Our target is a hydrogenase maturation factor from the Sulfolobaceae, or possibly one domain of it.

Here is its sequence: MCLSFPARVVQVEDPIAFVDYGNNVIEPVLLNGFEDIKEGDYVVVSYGMIMEKISEEEFREMLKYEEELARVVQDV

The site lay across several strands and their neighbouring loops, where hydrophobic side chains sat among polar and charged ones. Facing it was an antibody Fv.

The starting design was this: VH: EVQLVQSGAEVKKPGASVKVSCKASGYTFIYDSIHWVRQAPGQGLEWIGYIFLLNGRTTYRRKFQGRVTMTADTSTSTVYMELSSLRSEDTAVYYCAREDPRRGYFESLGYWGQGTLVTVSS VL: DVQVTQSPSSLSASVGDRVTITCRSSQSLLSSYGSNRLSWYLHKPGKAPQLLIYEASKRASGVPDRFSGSGSGTDFTLTISSLQPEDFATYYCQQGYDKPFTFGQGTKVEIK

Here is the predicted structure of the unmutated complex.
């Protein structure tokens, strides 16, 4: 099972992008051959690289799932 | 603490070149960019260009294109700016400044060198 | 090129005064990411410039609470809530929305 994280692109500096994982945690990730990544894009990151470009709706759904998972862990 | 230490003041004649160094102490992160900004006497701040440390890619303000060259030596944590074909209006204090995206300073210059006075006189 | 214009060009104030400086951009500085690419710097003669505010409203590390930034799009404000002796300096705004980066003309804050 591959851990994938939704993120939003803050800045592009080929060959990397700086992404925000939704909590002001900013990390450099590889563009991974994507030529059309721009600031404001939503992406999925795995292994320190962009795996796909996603919609804002998909990003919000992935964040919602992550919040639900974190809450379940805390309830234990 | 991050410090940027620049080379000393220079006096040049018109038509000459100058090369200013900017050495990072403490820590250099390869995902950073080093920018150069100058201030002529009685004037405001003027951006010259930047170099991305990961791959050495540069972007220069159009008025300096063809006269400015920025380079980095990662083994010594030093960035250089060379300005050629100097004229009297190039007299200014030249600053290097660090953009640190991981600290959240996107398109903002969070750390500055002490400045290098370059005087061009006939 | 994106241009930014500051107002006023100078002002006189006393220790303890509230000071407000404005910066107006020739175009919106709101990025597609949703942040305003506007920064404020303090600059004293013989010293390097110091970053005060980034993203229009966020204080840089080590900057006192009396400094605050506000605004969005094309109109931005730096406020010093209670001027201190060390705050007499020239202040610059800078847009980082597009290259080349451009600075305002500066606002000199002088002791009354």
């Amino acid at each position: 099972m591959c851990l994938s994280f939704p993120a939003r692109v803050v800045q592009v500096e080929d060959p990397i992008a700086f992404v925000d994982y939704g909590n002001n945690v900013i990390e450099p990730v590889l563009l991974n051959g994507f030529e059309d990544i721009k600031e404001g894009d939503y992406v999925v990151v795995s292994y320190g690289m962009i795996m796909e470009k996603i919609s804002e709706e998909e990003f919000r759904e992935m964040l919602k799932y992550e919040e639900e998972l974190a809450r379940v862990v805390q309830d234990v | 603490e991050v410090q940027l230490v620049q080379s000393g003041a220079e006096v040049k004649k018109p038509g000459a070149s100058v090369k200013v160094s900017c050495k990072a102490s403490g820590y250099t992160f390869i995902y950073d960019s080093i920018h150069w900004v100058r201030q002529a006497p009685g004037q405001g701040l003027e951006w010259i260009g930047y170099i991305f440390l990961l791959n050495g890619r540069t972007t220069y303000r159009r008025k300096f294109q063809g006269r400015v060259t920025m380079t980095a030596d990662t083994s010594t944590s030093t960035v250089y700016m060379e300005l050629s074909s100097l004229r009297s209006e190039d007299t200014a204090v030249y600053y290097c400044a660090r953009e640190d995206p991981r600290r959240g300073y996107f398109e903002s210059l969070g750390y500055w060198g002490q400045g290098t006075l370059v005087t061009v006189s006939s | 090129d994106v241009q930014v214009t500051q107002s006023p060009s100078s002002l006189s104030a006393s220790v303890g005064d509230r000071v407000t400086i404005t910066c107006r951009s020739s175009q919106s500085l709101l990025s597609s990411y949703g942040s305003n690419r506007l920064s404020w710097y303090l600059h004293k003669p013989g010293k390097a410039p110091q970053l005060l505010i980034y993203e229009a409203s966020k204080r840089a590390s080590g900057v006192p609470d009396r400094f605050s930034g506000s605004g969005s799009g094309t109109d931005f404000t730096l406020t010093i809530s209670s001027l201190q002796p060390e705050d007499f300096a020239t202040y610059y705004c800078q847009q980082g929305y597009d290259k080349p980066f451009t600075f305002g003309q500066g606002t000199k804050v002088e002791i009354k």

Whenever I speak of binding, the verdict came from a calculation on a modelled structure, and nothing was measured. Residues are numbered sequentially along each chain, without an antibody numbering scheme. Each trial was compared with the best design up to that point, which I'll call the parent sequence.

Let's begin with heavy-chain L54W, in CDR-H2, where the leucine rested against the target's P15. Predicted binding was reduced. The model could not place this variant reliably, so it is only an inference that tryptophan was too bulky beside that loop.

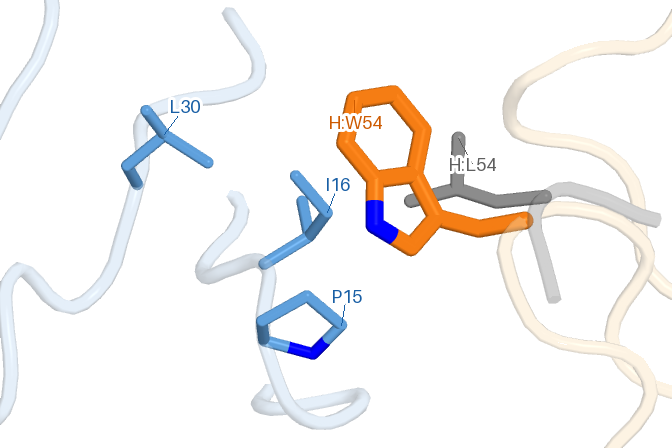
Heavy-chain L54W, with the old side chain in gray, the new one in orange, and target P15, I16 and L30 in blue. Throughout, dashed lines are the polar contacts of just the one model drawn; the discussion ignores those that don't recur across predictions.

The second trial was light-chain Y33Q, in CDR-L1. This tyrosine lay against the target's R8, V10 and D20, hydrogen-bonded to D20, and made a backbone hydrogen bond with R8. Computed binding went down sharply, leaving no dependable structure. Glutamine can form hydrogen bonds, but it probably could not replace the broad face of the ring.

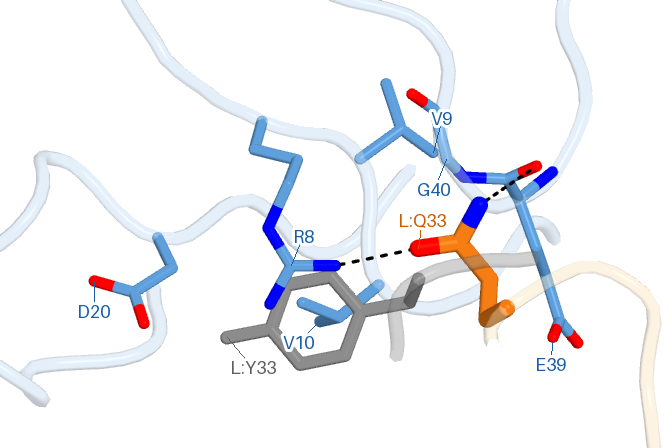
Light-chain Y33Q among target R8, V10, D20 and E39.

Light-chain Y33F kept that ring, which had covered the target's R8 and V10, and removed only the hydroxyl. By the model, this variant was far less likely to bind. Its placement was uncertain, but the result suggested that the hydroxyl's bond to target D20 mattered.

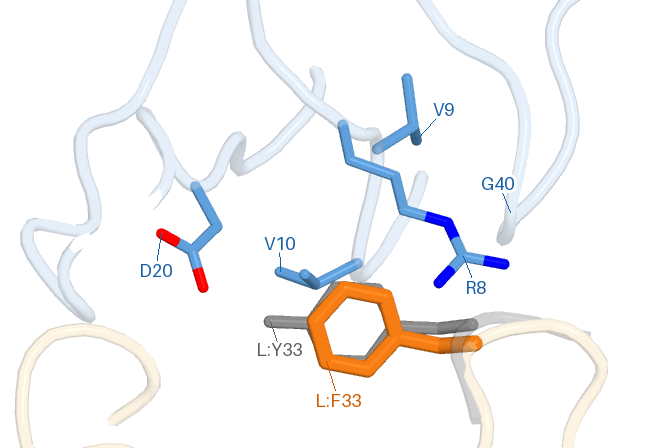
Light-chain Y33F beside target R8, V10 and D20.

Next came heavy-chain F106I, in CDR-H3, where phenylalanine touched the target's V10, Q11, F18 and I26. Predicted binding improved, and the edit entered the parent sequence. Isoleucine kept only the contacts with target V10 and Q11. Around the target's E39, however, light-chain S31 gained a hydrogen bond, light-chain Y33 gained packing, and the like charge of heavy-chain E107 was no longer close. Perhaps the smaller side chain let the loops settle more comfortably.

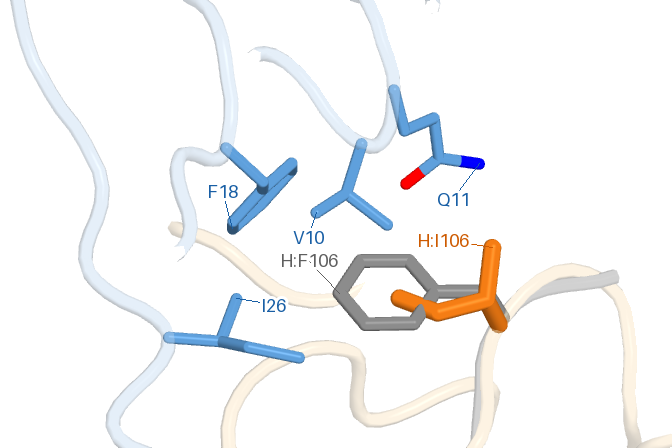
Heavy-chain F106I with target V10, Q11, F18 and I26.

Heavy-chain L54A then shortened the leucine that leaned on the target's P15. The variant was inferior by the score, and alanine made no consistent contact with the target. Taken with the tryptophan result, this suggested a preference for a medium-sized hydrophobic side chain.

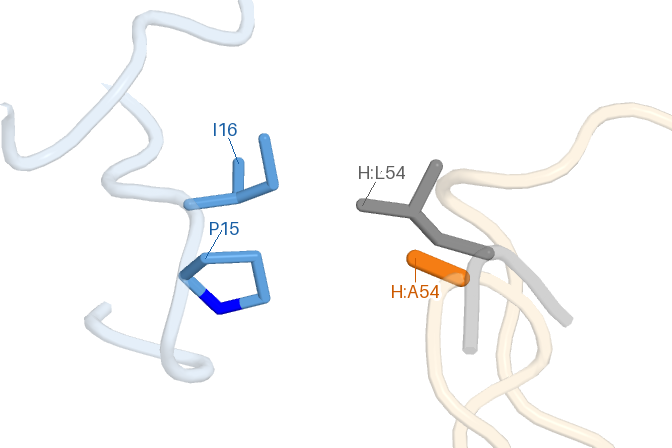
Heavy-chain L54A near target P15 and I16.

In the same loop, heavy-chain R57Y replaced an arginine that formed a salt bridge with the target's E13 and a hydrogen bond to the backbone of D14. Computed binding fell a long way, and no trustworthy arrangement emerged. The lost charge could have been responsible, as could the arrival of a rigid ring beside these acidic residues.

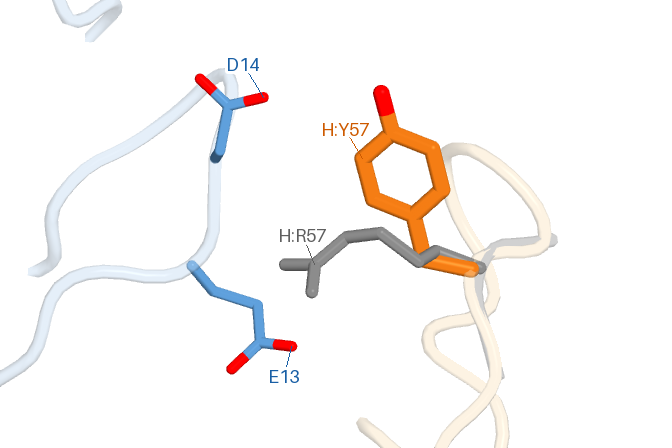
Heavy-chain R57Y, laid onto the parent sequence's pose, with target E13 and D14.

The seventh trial was heavy-chain R102N. This CDR-H3 arginine lay along the target's F18 and P28 and paired with the charge of E27. Predicted binding was reduced. Asparagine found a hydrogen bond to the backbone of target I26, which apparently did not make up for the longer side chain's contacts.

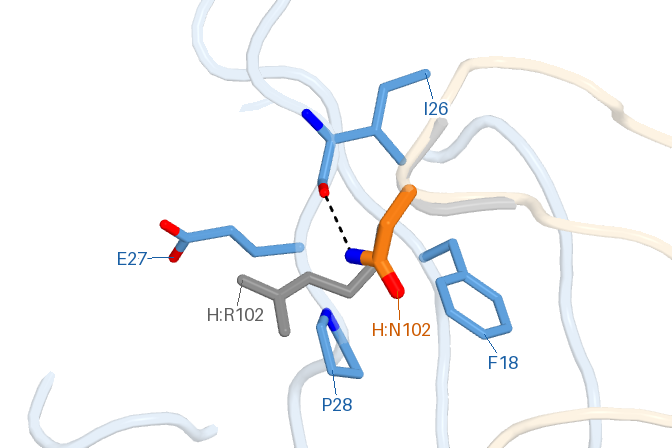
Heavy-chain R102N facing target F18, I26, E27 and P28.

Back in CDR-L1, light-chain Y33D replaced the tyrosine that now touched the target's E39 as well as R8, V10 and D20. By the score it was far inferior, and the model gave no firm picture of the complex. Besides removing the ring, the edit probably put a negative charge uncomfortably near target D20 and E39.

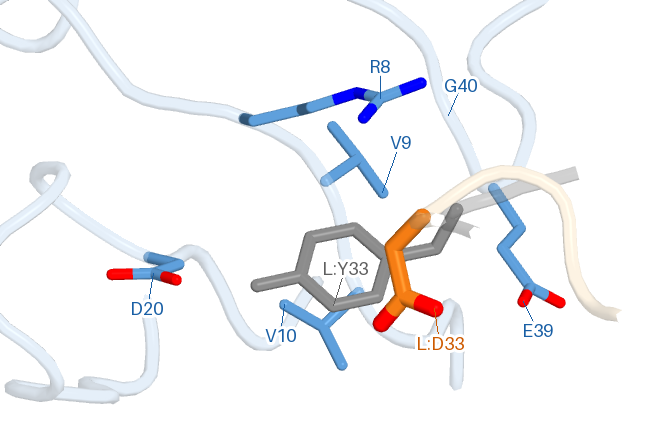
Light-chain Y33D, overlaid on the parent sequence's pose, with target R8, V10, D20 and E39.

What about heavy-chain F52T? The phenylalanine, in CDR-H2, pressed against the target's E13 and I16. The model judged this variant much less likely to bind and could not position it with confidence. Threonine was presumably too short to cover the same surface.

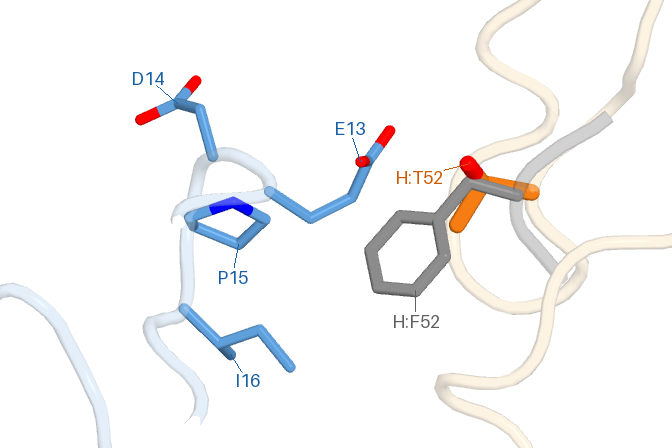
Heavy-chain F52T, placed on the parent sequence's pose, beside target E13, D14, P15 and I16.

Light-chain Y33V put a small hydrophobic residue where tyrosine had met the target's R8, V10, D20 and E39. Predicted binding dropped steeply, with no reliable geometry to inspect. Since glutamine, phenylalanine and aspartate had fared similarly, the position seemed to need ring and hydroxyl together.

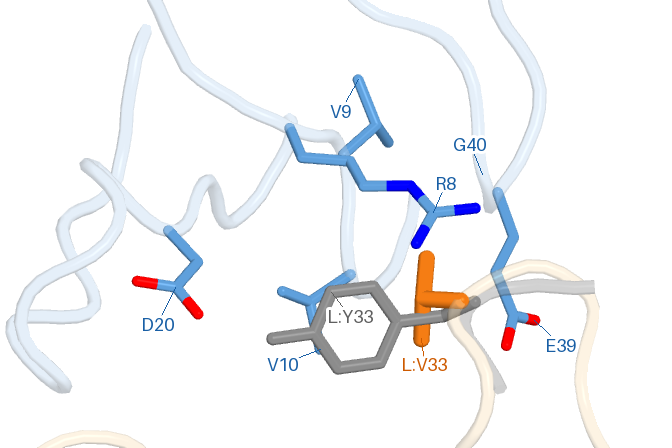
Light-chain Y33V, superimposed on the parent sequence's pose, among target R8, V10, D20 and E39.

The eleventh trial combined heavy-chain R57T, heavy-chain P101Y and light-chain R37H. Heavy-chain R57 had engaged the target's E13 and D14, and the proline had touched target F18. Light-chain R37 had hydrogen-bonded to the backbone of target V10 and formed a salt bridge with E39. Together the edits sent computed binding far down, and the complex was left ill defined. Removing both arginines from an acidic surface was a plausible cause, though no single edit could be blamed.

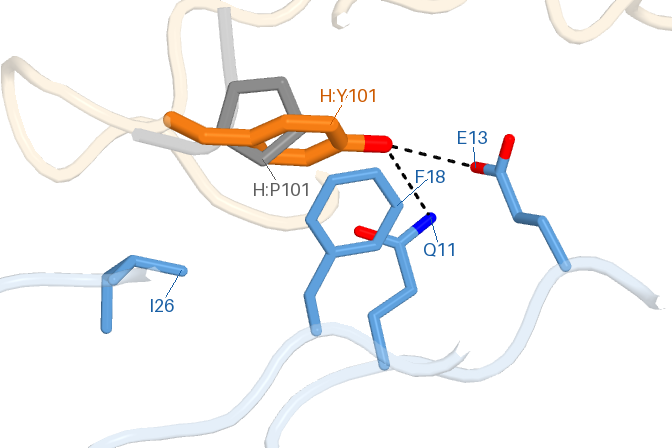
Heavy-chain P101Y with target Q11, E13, F18 and I26.

Another combination fell entirely within CDR-H3: heavy-chain P101Q, R102Y and E107N. On the target, the proline touched F18, the arginine met F18, P28 and E27, and the glutamate by then hydrogen-bonded to Q11. This variant was superior by the score, and all three edits were carried forward. Glutamine kept the contact with target F18 and added a hydrogen bond to Q11, tyrosine lay against target E27 and P28, and asparagine preserved the bond to target Q11. The added hydrogen bond or the removal of an acid may have helped, but the trial did not separate the edits.

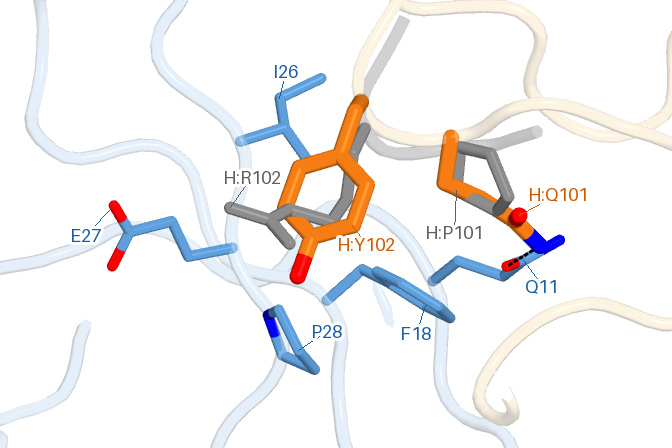
Heavy-chain R102Y and P101Q against target Q11, F18, I26, E27 and P28.

Light-chain S31F exchanged the serine that hydrogen-bonded to the target's E39 for an aromatic residue. Predicted binding was greatly reduced, and the model reached no convincing placement. Phenylalanine could not supply that side-chain bond, and it may also have crowded the loop.

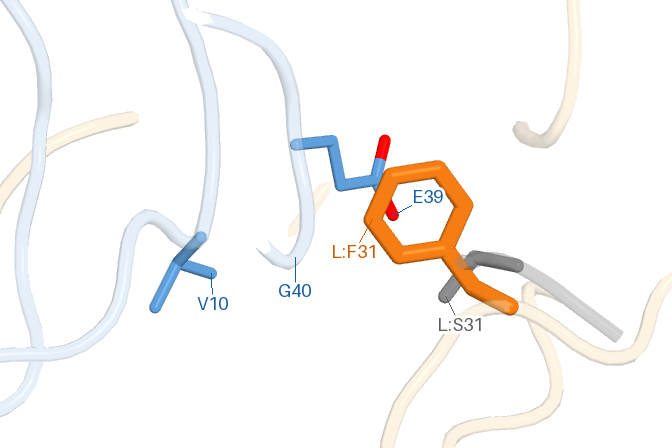
Light-chain S31F, laid onto the parent sequence's pose, near target V10, E39 and G40.

Heavy-chain Q101R changed the recently introduced glutamine, which bonded to the target's Q11 and touched F18. Computed binding went up, and this became the parent sequence. Arginine retained those interactions, lay against target Q11, and reached E13 to form a salt bridge. Its length and charge probably suited that spot. Elsewhere, heavy-chain F52 gained contact with target F18 and heavy-chain L54 with target I16, while heavy-chain R57 lost its bond to the backbone of target D14 and heavy-chain Y102 left target P28.

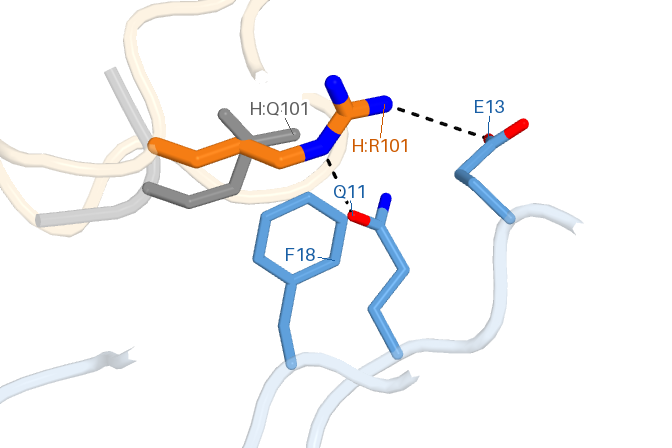
Heavy-chain Q101R beside target Q11, E13 and F18.

Then came heavy-chain R57N, at an arginine whose salt bridge was now with the target's D14. Predicted binding was essentially unchanged, and the parent sequence stayed as it was. Asparagine only grazed target D14, so the bridge appeared dispensable here. Tyrosine's earlier cost may have reflected its bulk, or the fact that heavy-chain R101 was not yet there to pair with target E13.

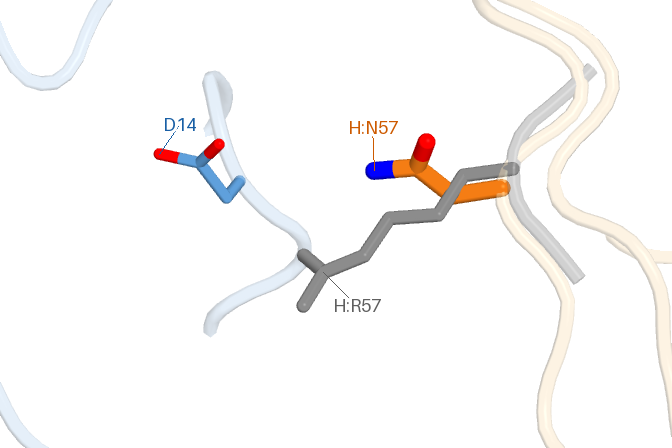
Heavy-chain R57N next to target D14.

Heavy-chain Y50W enlarged a CDR-H2 residue that both touched and hydrogen-bonded to the target's E13. The model rated the variant less likely to bind. Tryptophan stayed against target E13 but lost the hydrogen bond, and although light-chain K99 gained a salt bridge to the same glutamate, that seemingly did not compensate.

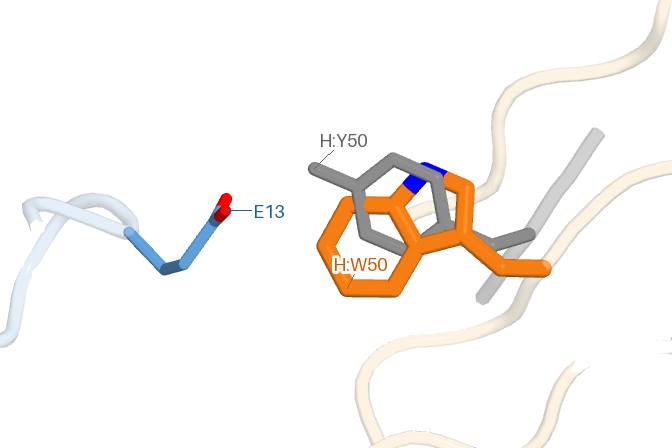
Heavy-chain Y50W with target E13.

The seventeenth trial brought together heavy-chain F52N, R101M and I106N. On the target, the phenylalanine had covered E13, I16 and F18, the arginine had engaged Q11, E13 and F18, and the isoleucine had rested on V10 and Q11. The score placed this variant far below the parent sequence, and its contacts could not be read reliably. Losing hydrophobic surface along with a salt bridge was a likely reason, with each edit's share unknown.

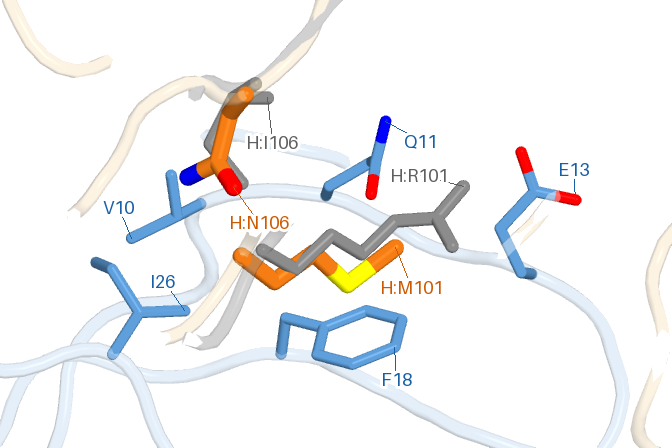
Heavy-chain R101M and I106N, overlaid on the parent sequence's pose, with target V10, Q11, E13, F18 and I26.

Light-chain R37S shortened the arginine that bonded to the backbone of the target's V10 and paired with E39. Computed binding went down. Serine kept no regular contact with the target, presumably for lack of reach and charge, and light-chain Y33 also lost its contact with target E39.

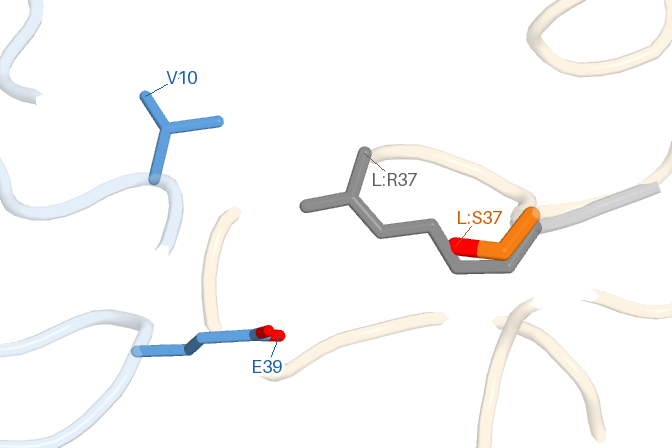
Light-chain R37S near target V10 and E39.

The best design of the series was therefore the one from the fourteenth trial, carrying heavy-chain P101R, R102Y, F106I and E107N with the light chain unchanged. It was far superior to the start by the score, although the model was only moderately confident of its interface.

Here is that design: VH: EVQLVQSGAEVKKPGASVKVSCKASGYTFIYDSIHWVRQAPGQGLEWIGYIFLLNGRTTYRRKFQGRVTMTADTSTSTVYMELSSLRSEDTAVYYCAREDRYRGYINSLGYWGQGTLVTVSS VL: DVQVTQSPSSLSASVGDRVTITCRSSQSLLSSYGSNRLSWYLHKPGKAPQLLIYEASKRASGVPDRFSGSGSGTDFTLTISSLQPEDFATYYCQQGYDKPFTFGQGTKVEIK

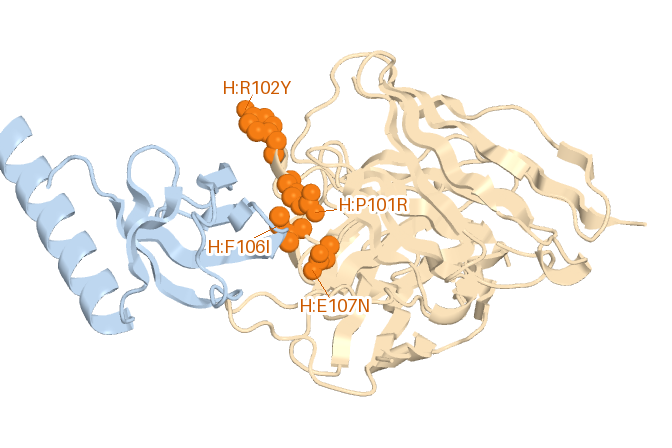
The whole final complex, with the target in pale blue, the binder in pale orange, and the side chains that differ from the start as orange spheres.

So what did this target want from a binder? Over its R8, V10 and D20, the predictions favored tyrosine at light-chain 33, apparently for both ring and hydroxyl. Beside the target's E39, they favored a small hydrogen-bonding residue at light-chain 31 and a long, positive one at light-chain 37. Around the target's Q11 and E13, they favored polar partners: arginine at heavy-chain 101 and tyrosine at heavy-chain 50, with heavy-chain E99 and N107 also supplying hydrogen bonds.

For packing, the model preferred an aromatic ring at heavy-chain 52, a mid-sized leucine at heavy-chain 54, and isoleucine over phenylalanine at heavy-chain 106. Heavy-chain Y31 and N55 also met the target but were never varied, and heavy-chain Y102 was tested only in combination. Heavy-chain 57 tolerated asparagine in the best design, whereas tyrosine there had been costly in an earlier one.

The predictions argued against adding bulky rings at heavy-chain 54 or light-chain 31, shortening side chains until they no longer reached the target, and stripping hydrogen-bond partners from the target's E13, D20 and E39.